Side-chain requirements of a nanobody designed against nucleoside 2-deoxyribosyltransferase

A surface that mixes charged and nonpolar groups poses a chemical problem, because a binder must cover the nonpolar parts without depriving the charges of partners. The site examined here, on a nucleoside 2-deoxyribosyltransferase from Alphaproteobacteria, was of this kind: one loop presented arginine, alanine, phenylalanine and aspartate in succession, with further loops and helices nearby. Nothing was measured, since every structure was predicted and every effect on binding was inferred from a computed assessment of the interface.

Target sequence: MKVYCVHSRAFDFRNAYYKPLAQLAKATGHTFIFPHEQEDAVQNSQDIIRSCDLVVAEVSFPSIGMGIEIGWAHAYGKPIVAIFRQNANLSSSLHIITNDIHSYADPEEIASIVAPFLE

Starting nanobody sequence: QVQLAETGGGLVQPGGARTLSCAASESPLRILAMGWYRQAPGKPRELVAEIFEAGDTKYGDSLKGRFTISRDNAANTVNLQMNNLAPEDTALYYCNAKYELVFPDIDYWGQGTQVTVSS

Modelled complex:
Amino acid sequence: MKVYCVHSRAFDFRNAYYKPLAQLAKATGHTFIFPHEQEDAVQNSQDIIRSCDLVVAEVSFPSIGMGIEIGWAHAYGKPIVAIFRQNANLSSSLHIITNDIHSYADPEEIASIVAPFLE
Amino acid sequence: QVQLAETGGGLVQPGGARTLSCAASESPLRILAMGWYRQAPGKPRELVAEIFEAGDTKYGDSLKGRFTISRDNAANTVNLQMNNLAPEDTALYYCNAKYELVFPDIDYWGQGTQVTVSS
């Protein structure tokens, strides 16, 4: 599967989000796209999202860019798995986009939450 | 344009302590992260500490345990508490702030404040 990883840049996403998903990618052989892995990378994520099989979205810290990408994924009919830190306040409109909404307390839980959706 | 005002530099005795402060001027843009980098003459600039909007912190590998980054009452101001300073900590310390745009983010840098630990 080809998985696109949506997130805000308002947290340490490389260590708290990319790292557990990269371990999952290595363990399963699926392709995970980390749009901000390199500081200088600029891509039209709309085309990438259109070509992916799954979108994972970390939604604890909403941003305009994140909302745009989730909106594209929804419009293209892509499955969306939303994950959030247990104490985050979520937008009620998220349920319009997906029913796959899961909290986590520790970044180590992220891989186990996402793994069932790779099958 | 954003201006970053650094204070707290100067001469310090070995084993001493210093607090650096950085204040960002007003901007309609969202600050994703603020932090400190340092550069000694003839050496590359290195991360000292970074604090994200979410409260996540990140430290340079050789610096943890002695330095603590925090934000004060306003999200636009960060402090670096430096303890047990040694001559190898002598450097020009730069404040950095990362602001959210769609792509790319915008980095702003302070002019730097000199910390000198007597040998």

Residues are numbered sequentially along each chain, without an antibody numbering scheme. All substitutions were in the nanobody's binding loops, CDR1 to CDR3. Each candidate was compared with the parent sequence, the best design up to that point, and its substitutions were carried forward only if it ranked better.

1. Lys58Asn/Asp107Glu altered a CDR2 lysine that grazed the target's Asp12 and Asn15, and a CDR3 aspartate with no stable contact. The candidate ranked better and became the parent sequence. Asn58 made the same glancing contacts and Glu107 made no lasting ones, so the contacts did not explain the gain.

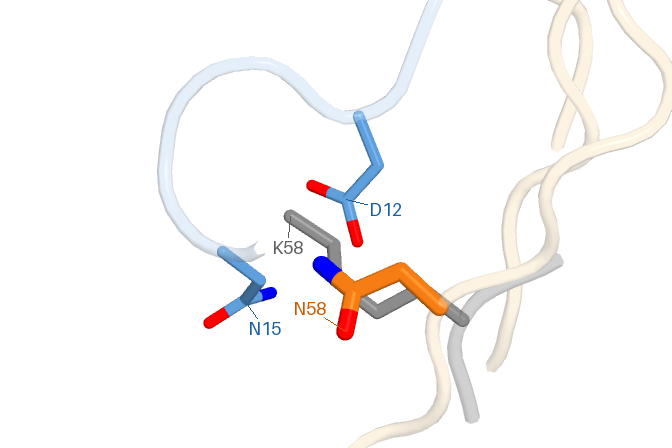
Lys58Asn beside the target's Asp12 and Asn15, with the old side chain in gray, the new one in orange and target residues in blue. Only one of the repeated predictions is pictured each time, with dashes for its possible hydrogen bonds; the description keeps to bonds found in a majority of the models.

2. Leu32Thr/Asp105Glu changed two neighbors of the target's Arg9: Leu32 in CDR1 lay against it and Ala10, while Asp105 in CDR3 formed a salt bridge with it. The ranking was essentially unchanged. Thr32 retained only Arg9, Glu105 preserved the bridge, and the binder's Val102 and Phe103 reached the target's Ile64 and Glu69, respectively. Small losses and gains may have canceled.

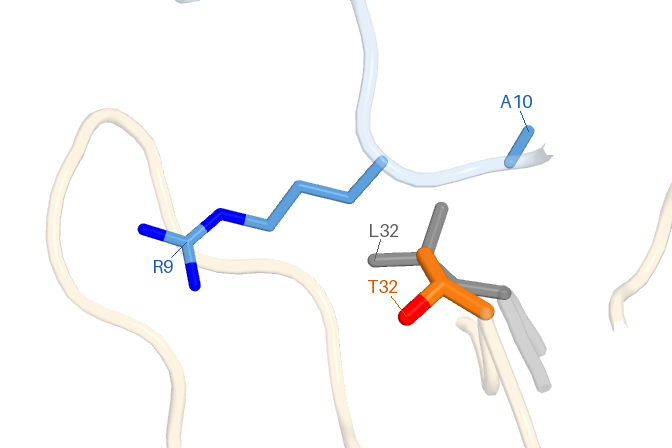
Leu32Thr with the target's Arg9 and Ala10.

3. Leu32Met/Ala54Glu/Phe103Asp involved all three loops. Besides Leu32, it replaced Ala54, which shared a backbone hydrogen bond with the target's Ala10 and touched Phe11 and Phe61, and Phe103, which rested on the target's Val42 and Gly65. This candidate ranked far worse, and no reliable binding mode emerged. Placing carboxylates in two nonpolar contacts probably carried a heavy desolvation cost.

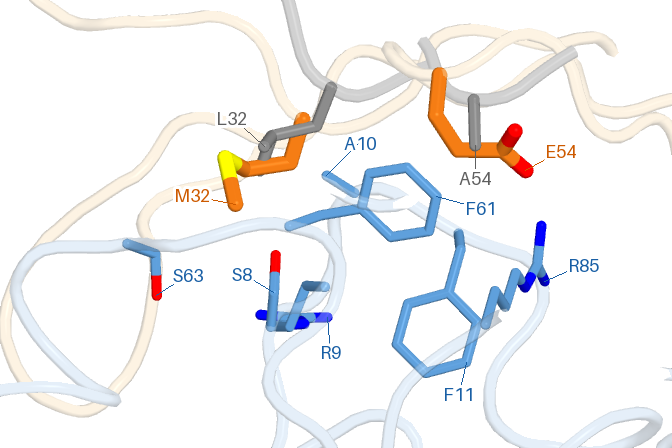
Ala54Glu and Leu32Met near the target's Arg9, Ala10, Phe11 and Phe61.

4. Leu32Gln/Phe52Lys/Asp105His replaced the leucine and aspartate beside the target's Arg9, along with a CDR2 ring that covered the target's Ala10, Phe11 and Asp12. It ranked far worse, with the nanobody's placement left uncertain. Loss of the aromatic surface and of the acidic partner for Arg9 were both plausible causes.

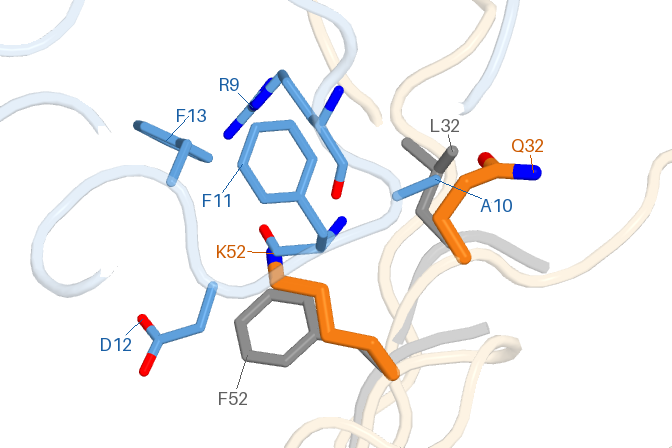
Phe52Lys and Leu32Gln, laid onto the parent's pose, with target residues Arg9 to Phe13.

5. Ala54Met/Asp56His was confined to CDR2. Ala54 sat against the target's Phe11 and Phe61; Asp56 touched Phe11 and Asp12, hydrogen-bonded to the Asp12 backbone and formed a salt bridge with the target's Arg85. The pair ranked far worse and yielded no dependable complex. Histidine could not supply the negative charge, and methionine may have been too long for the alanine's space.

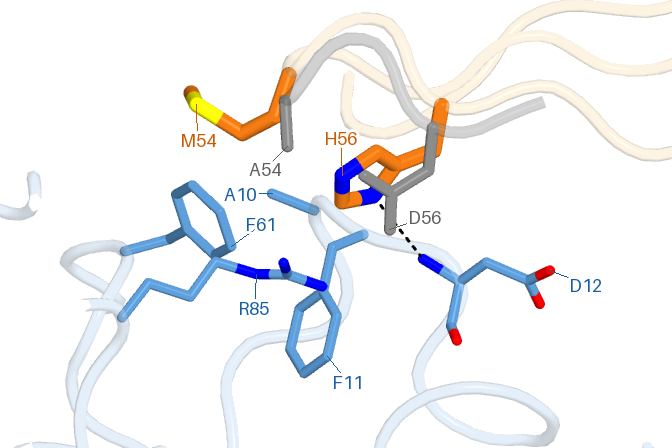
Asp56His and Ala54Met among the target's Ala10, Phe11, Asp12, Phe61 and Arg85.

6. Arg30Leu/Ala54Asn removed a CDR1 arginine that hydrogen-bonded to the backbone of the target's Pro62, and again replaced the alanine beside the target's two phenylalanines. The result ranked far worse, without a trustworthy pose. Leucine has no side-chain donor, and asparagine may have crowded the aromatic rings; either could have been responsible.

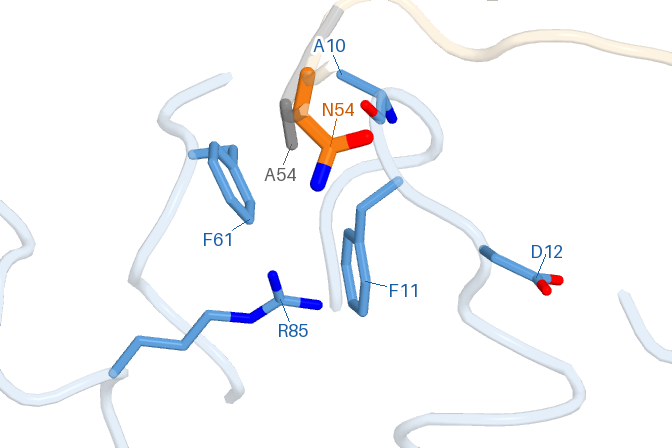
Ala54Asn with the target's Ala10, Phe11, Asp12, Phe61 and Arg85.

7. Arg30Tyr/Leu32Asp changed both CDR1 contacts, the hydrogen bond to the target's Pro62 and the packing against Arg9 and Ala10. It ranked far worse, and its orientation could not be established. Although aspartate might seem a natural neighbor for Arg9, it may have been poorly accommodated beside Ala10, or tyrosine may have failed to replace the arginine's bond.

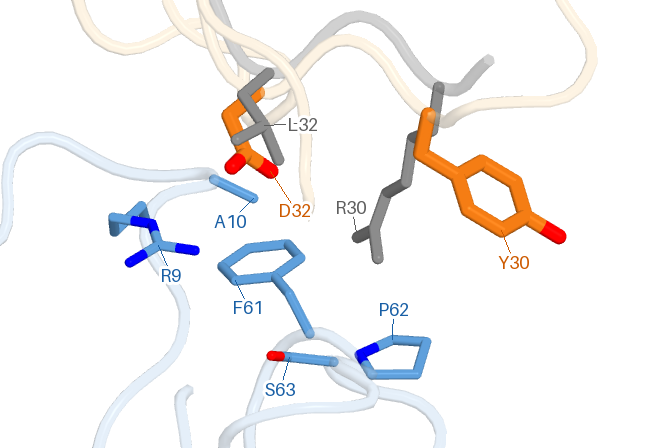
Leu32Asp and Arg30Tyr near the target's Arg9, Ala10, Phe61, Pro62 and Ser63.

8. Ala33Gly/Lys98Arg/Tyr99Phe altered one CDR1 and two CDR3 residues, none in persistent contact with the target. The candidate ranked level with the parent sequence. Arg98 just reached the target's Arg9 and the other two stayed clear, suggesting that conservative changes were tolerated at the periphery.

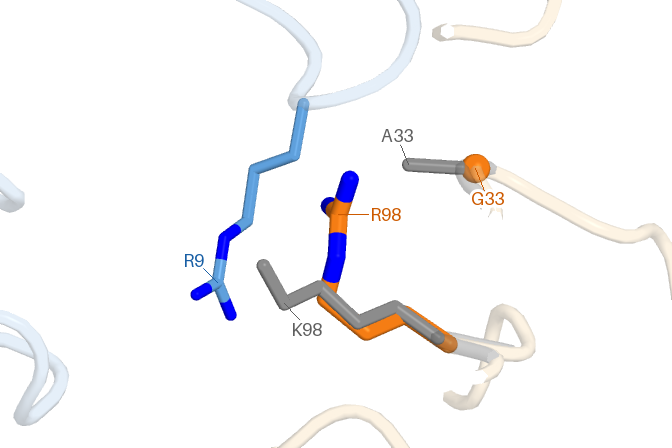
Lys98Arg and Ala33Gly with the target's Arg9.

9. Pro104Ser/Asp105Glu replaced a CDR3 proline that had no regular contact and lengthened the acid paired with the target's Arg9. It ranked better, and both substitutions were kept. Ser104 brushed Arg9, Glu105 maintained the salt bridge, and the binder's Phe103 gained packing against the target's Ile68, Glu69 and Trp72. Removing proline's backbone constraint may have let the ring settle onto this helix, although the two effects were not separated.

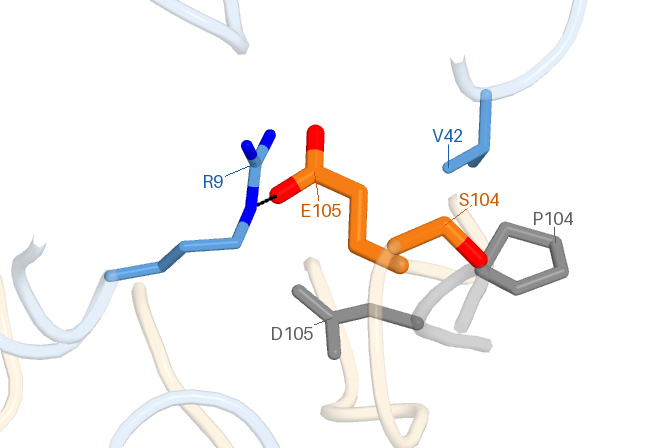
Asp105Glu and Pro104Ser near the target's Arg9 and Val42.

10. Arg30Thr/Phe52Trp/Glu105Asp shortened the residues bonded to the target's Pro62 and Arg9, and enlarged the ring over target residues Ala10 to Asp12. This combination ranked worse. Trp52 extended its coverage to Arg9 and Phe13, and the binder's Glu53 and Val102 gained backbone hydrogen bonds to Ala10 and Arg9. However, Thr30 lost hold of the target, Asp105 lost the salt bridge and Leu32 left Ala10. Those losses apparently outweighed the added contact.

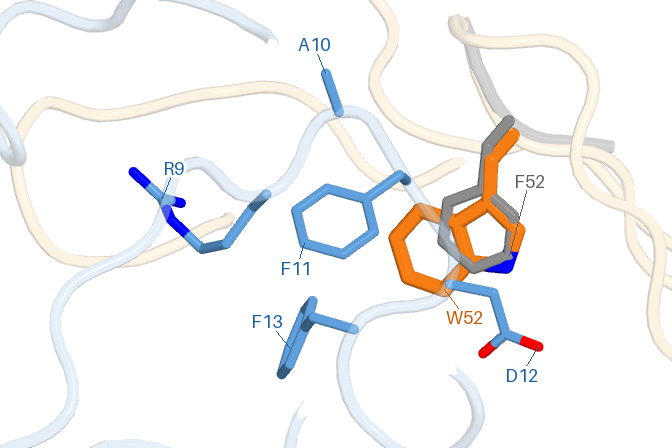
Phe52Trp against the target's Arg9, Ala10, Phe11, Asp12 and Phe13.

11. Leu32Thr/Ile106Glu changed the leucine on the target's Arg9 and Ala10, together with a CDR3 isoleucine lacking stable contacts. No appreciable change in rank followed. Thr32 kept both contacts and Glu106 remained unengaged, so the smaller, partly polar threonine seemed sufficient at position 32.

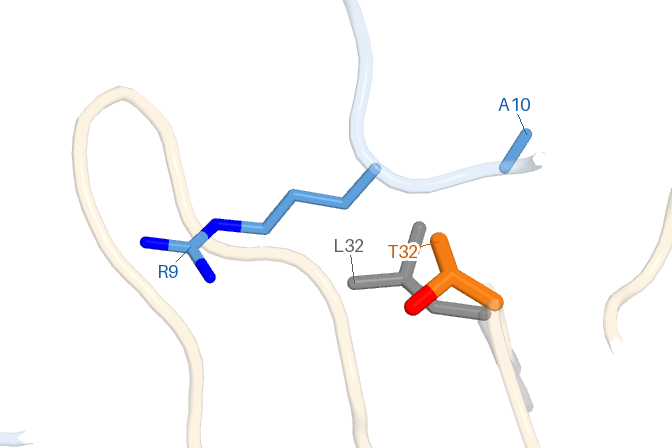
Leu32Thr beside the target's Arg9 and Ala10.

12. Asp56Glu/Glu100Tyr lengthened the acid that linked the target's Asp12 backbone and Arg85, and replaced a CDR3 glutamate that skimmed the target's Ser63. The candidate ranked far worse, with no well-defined complex. One extra methylene may have misplaced a carboxylate serving two partners, but the bulky tyrosine could equally have been the cause.

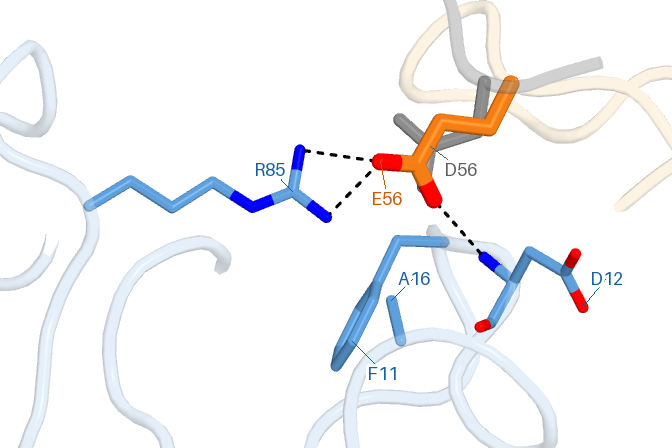
Asp56Glu with the target's Phe11, Asp12, Ala16 and Arg85.

13. Phe52Asp/Ser104Leu exchanged the ring covering target residues Ala10 to Asp12 and the serine at the edge of the target's Arg9. It ranked far worse and could not be placed with confidence. Aspartate would have removed nonpolar surface while bringing a like charge toward Asp12; the leucine's contribution was unknown.

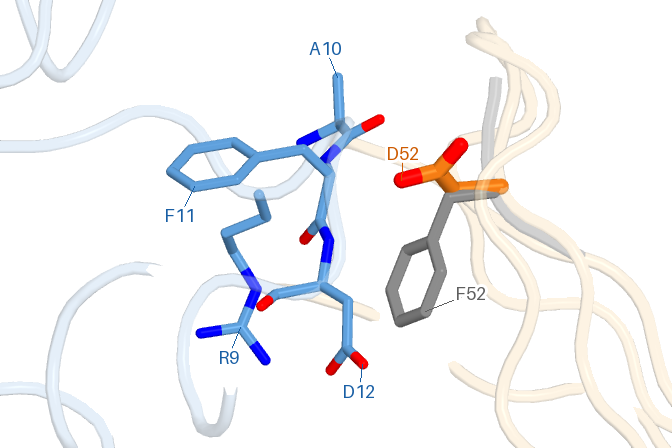
Phe52Asp, laid onto the parent's pose, with the target's Arg9, Ala10, Phe11 and Asp12.

14. Phe52Arg/Phe103Leu replaced two rings, one on target residues Ala10 to Asp12 and the other on the target's Gly65, Ile68, Glu69 and Trp72. The variant ranked far worse, and the prediction settled on no clear arrangement. Any attraction between arginine and Asp12 apparently did not offset the loss of two flat packing surfaces.

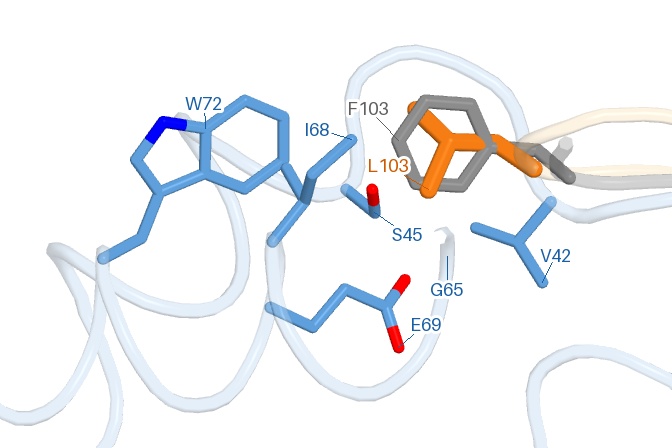
Phe103Leu among the target's Val42, Ser45, Gly65, Ile68, Glu69 and Trp72.

15. Arg30Trp/Leu32Trp/Asn58Lys put large rings at the CDR1 positions contacting the target's Pro62, Arg9 and Ala10, and restored lysine where asparagine grazed the target's Asp12 and Asn15. It ranked far worse. Trp32 still lay on Arg9 and Ala10, but neither Trp30 nor Lys58 held a contact. The missing Pro62 hydrogen bond probably contributed, as may the added bulk.

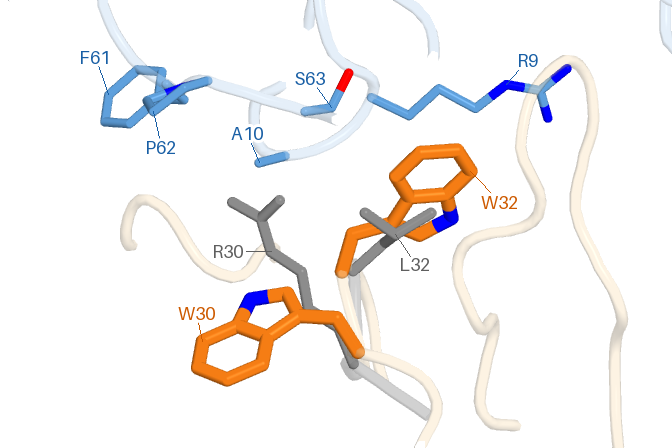
Leu32Trp and Arg30Trp near the target's Arg9, Ala10, Phe61, Pro62 and Ser63.

16. Ala54Trp/Val102Tyr enlarged the alanine against the target's Ala10, Phe11 and Phe61, and a CDR3 valine lightly touching the target's Ile64, Gly65 and Ile68. The candidate ranked far worse. Trp54 kept the backbone bond and the Phe61 contact but lost Phe11, while Tyr102 leaned on Ile64 and the binder's Glu100 hydrogen-bonded to the target's Ser63. As with the other replacements of Ala54, limited room was a plausible explanation.

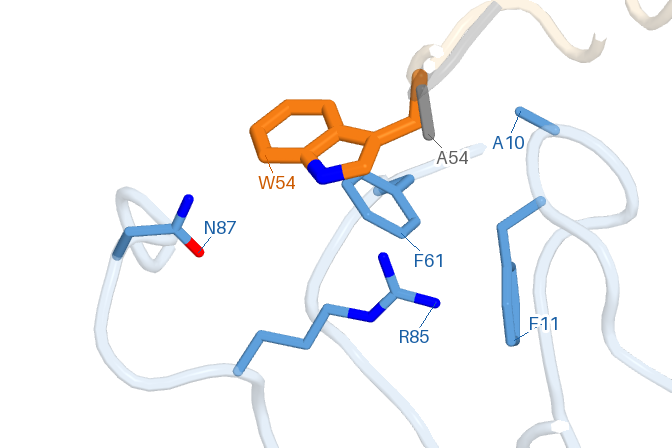
Ala54Trp with the target's Ala10, Phe11, Phe61, Arg85 and Asn87.

17. Leu32Ile/Asn58Lys/Ser104Pro exchanged the leucine on the target's Arg9 and Ala10 for its isomer, and reverted two residues in light contact with the target, at Asp12 and Asn15 and at Arg9. It ranked far worse. Ile32 retained only Arg9, Lys58 kept the slight contacts and Pro104 had none. The binder's Glu100 and Val102 gained packing on Ser63 and Ile64, but Phe103 lost the target's Gly65, Ile68 and Glu69. Together with candidate 9, this suggested that proline hindered the ring's approach to the helix.

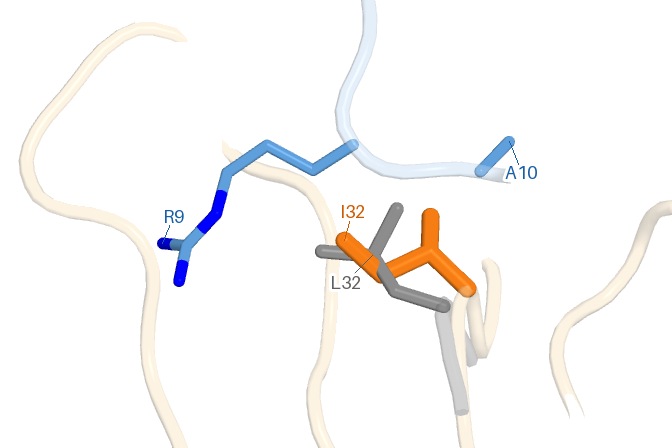
Leu32Ile beside the target's Arg9 and Ala10.

18. Ile31Leu/Leu32Thr/Ser104Asn changed an unengaged CDR1 isoleucine, the leucine on the target's Arg9 and Ala10, and the serine grazing Arg9. This candidate ranked better and became the parent sequence. The three positions kept their contact patterns, but the binder's Glu53 gained a backbone hydrogen bond with Ala10, and Glu100 packed against Arg9 and bonded to its backbone. A subtle adjustment of the loops may have improved the fit, though no single substitution could be credited.

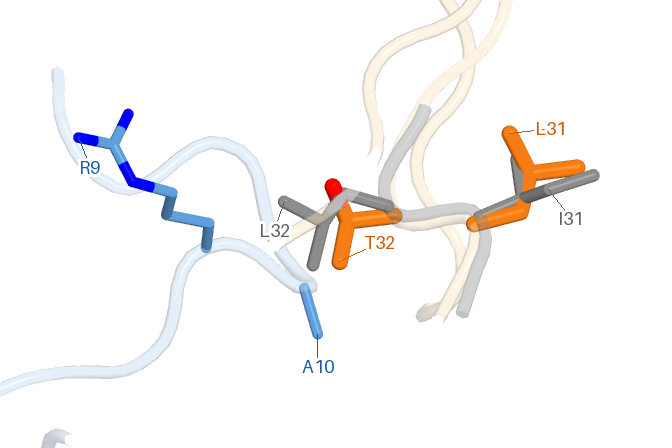
Leu32Thr and Ile31Leu with the target's Arg9 and Ala10.

19. Thr57Lys/Glu105Asp replaced a CDR2 threonine in marginal contact with the target's Asp12 and shortened the partner of the target's Arg9. The candidate ranked about equal to the parent sequence. Lys57 remained marginal and Asp105 kept the salt bridge. The binder's Asn58 engaged the target's Asp12 and Asn15, and Leu101 took up a backbone hydrogen bond to Arg9 as Glu100 withdrew, in what appeared to be an even exchange.

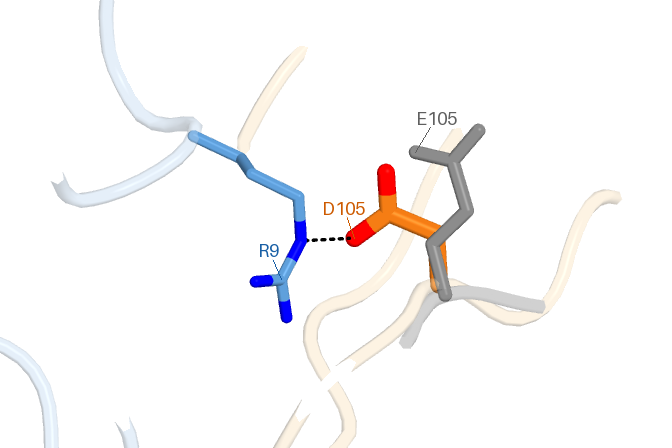
Glu105Asp with the target's Arg9.

Candidate 18 was therefore the best design, differing from the start by Ile31Leu/Leu32Thr/Lys58Asn/Pro104Asn/Asp105Glu/Asp107Glu. It ranked far better than the starting nanobody, and its interface was predicted with confidence.

Final nanobody sequence: QVQLAETGGGLVQPGGARTLSCAASESPLRLTAMGWYRQAPGKPRELVAEIFEAGDTNYGDSLKGRFTISRDNAANTVNLQMNNLAPEDTALYYCNAKYELVFNEIEYWGQGTQVTVSS

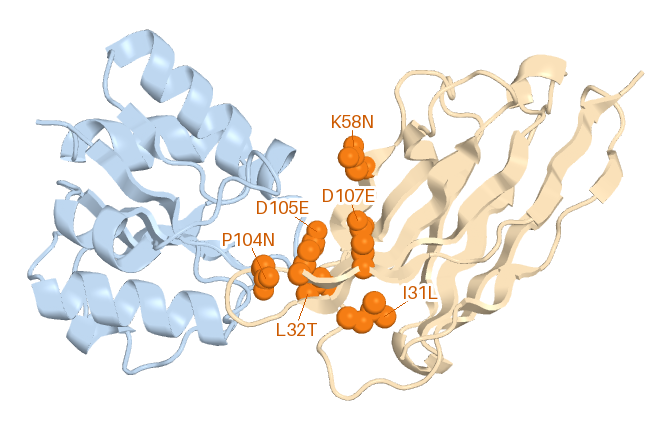
The final complex, with the target in pale blue, the nanobody in pale orange and side chains that differ from the start as orange spheres.

Because substitutions were always made in combination, the preferences of individual positions remained inferences. The predictions favored a binder that enclosed the target's Arg9 to Asp12 loop, with phenylalanine at binder position 52, a small alanine at 54, and backbone hydrogen bonds from positions 53 and 54 to Ala10. They favored Asp56 to link the target's Asp12 backbone and Arg85, Arg30 to reach the target's Pro62 backbone, and an acid of either length at 105 to pair with Arg9. Threonine or leucine suited position 32, and Glu100 added contact with Arg9. On the target's helix from Ile64 to Trp72, the preferred arrangement was Val102 and Phe103, followed by a small polar residue at 104.

The predictions disfavored candidates that enlarged position 54, put charge in place of either phenylalanine, replaced Arg30 or Asp56, or restored Pro104. Two like-charge approaches remained in the final model, the binder's Glu50 near the target's Asp12 and Glu107 near the target's Glu39, and their cost was not established.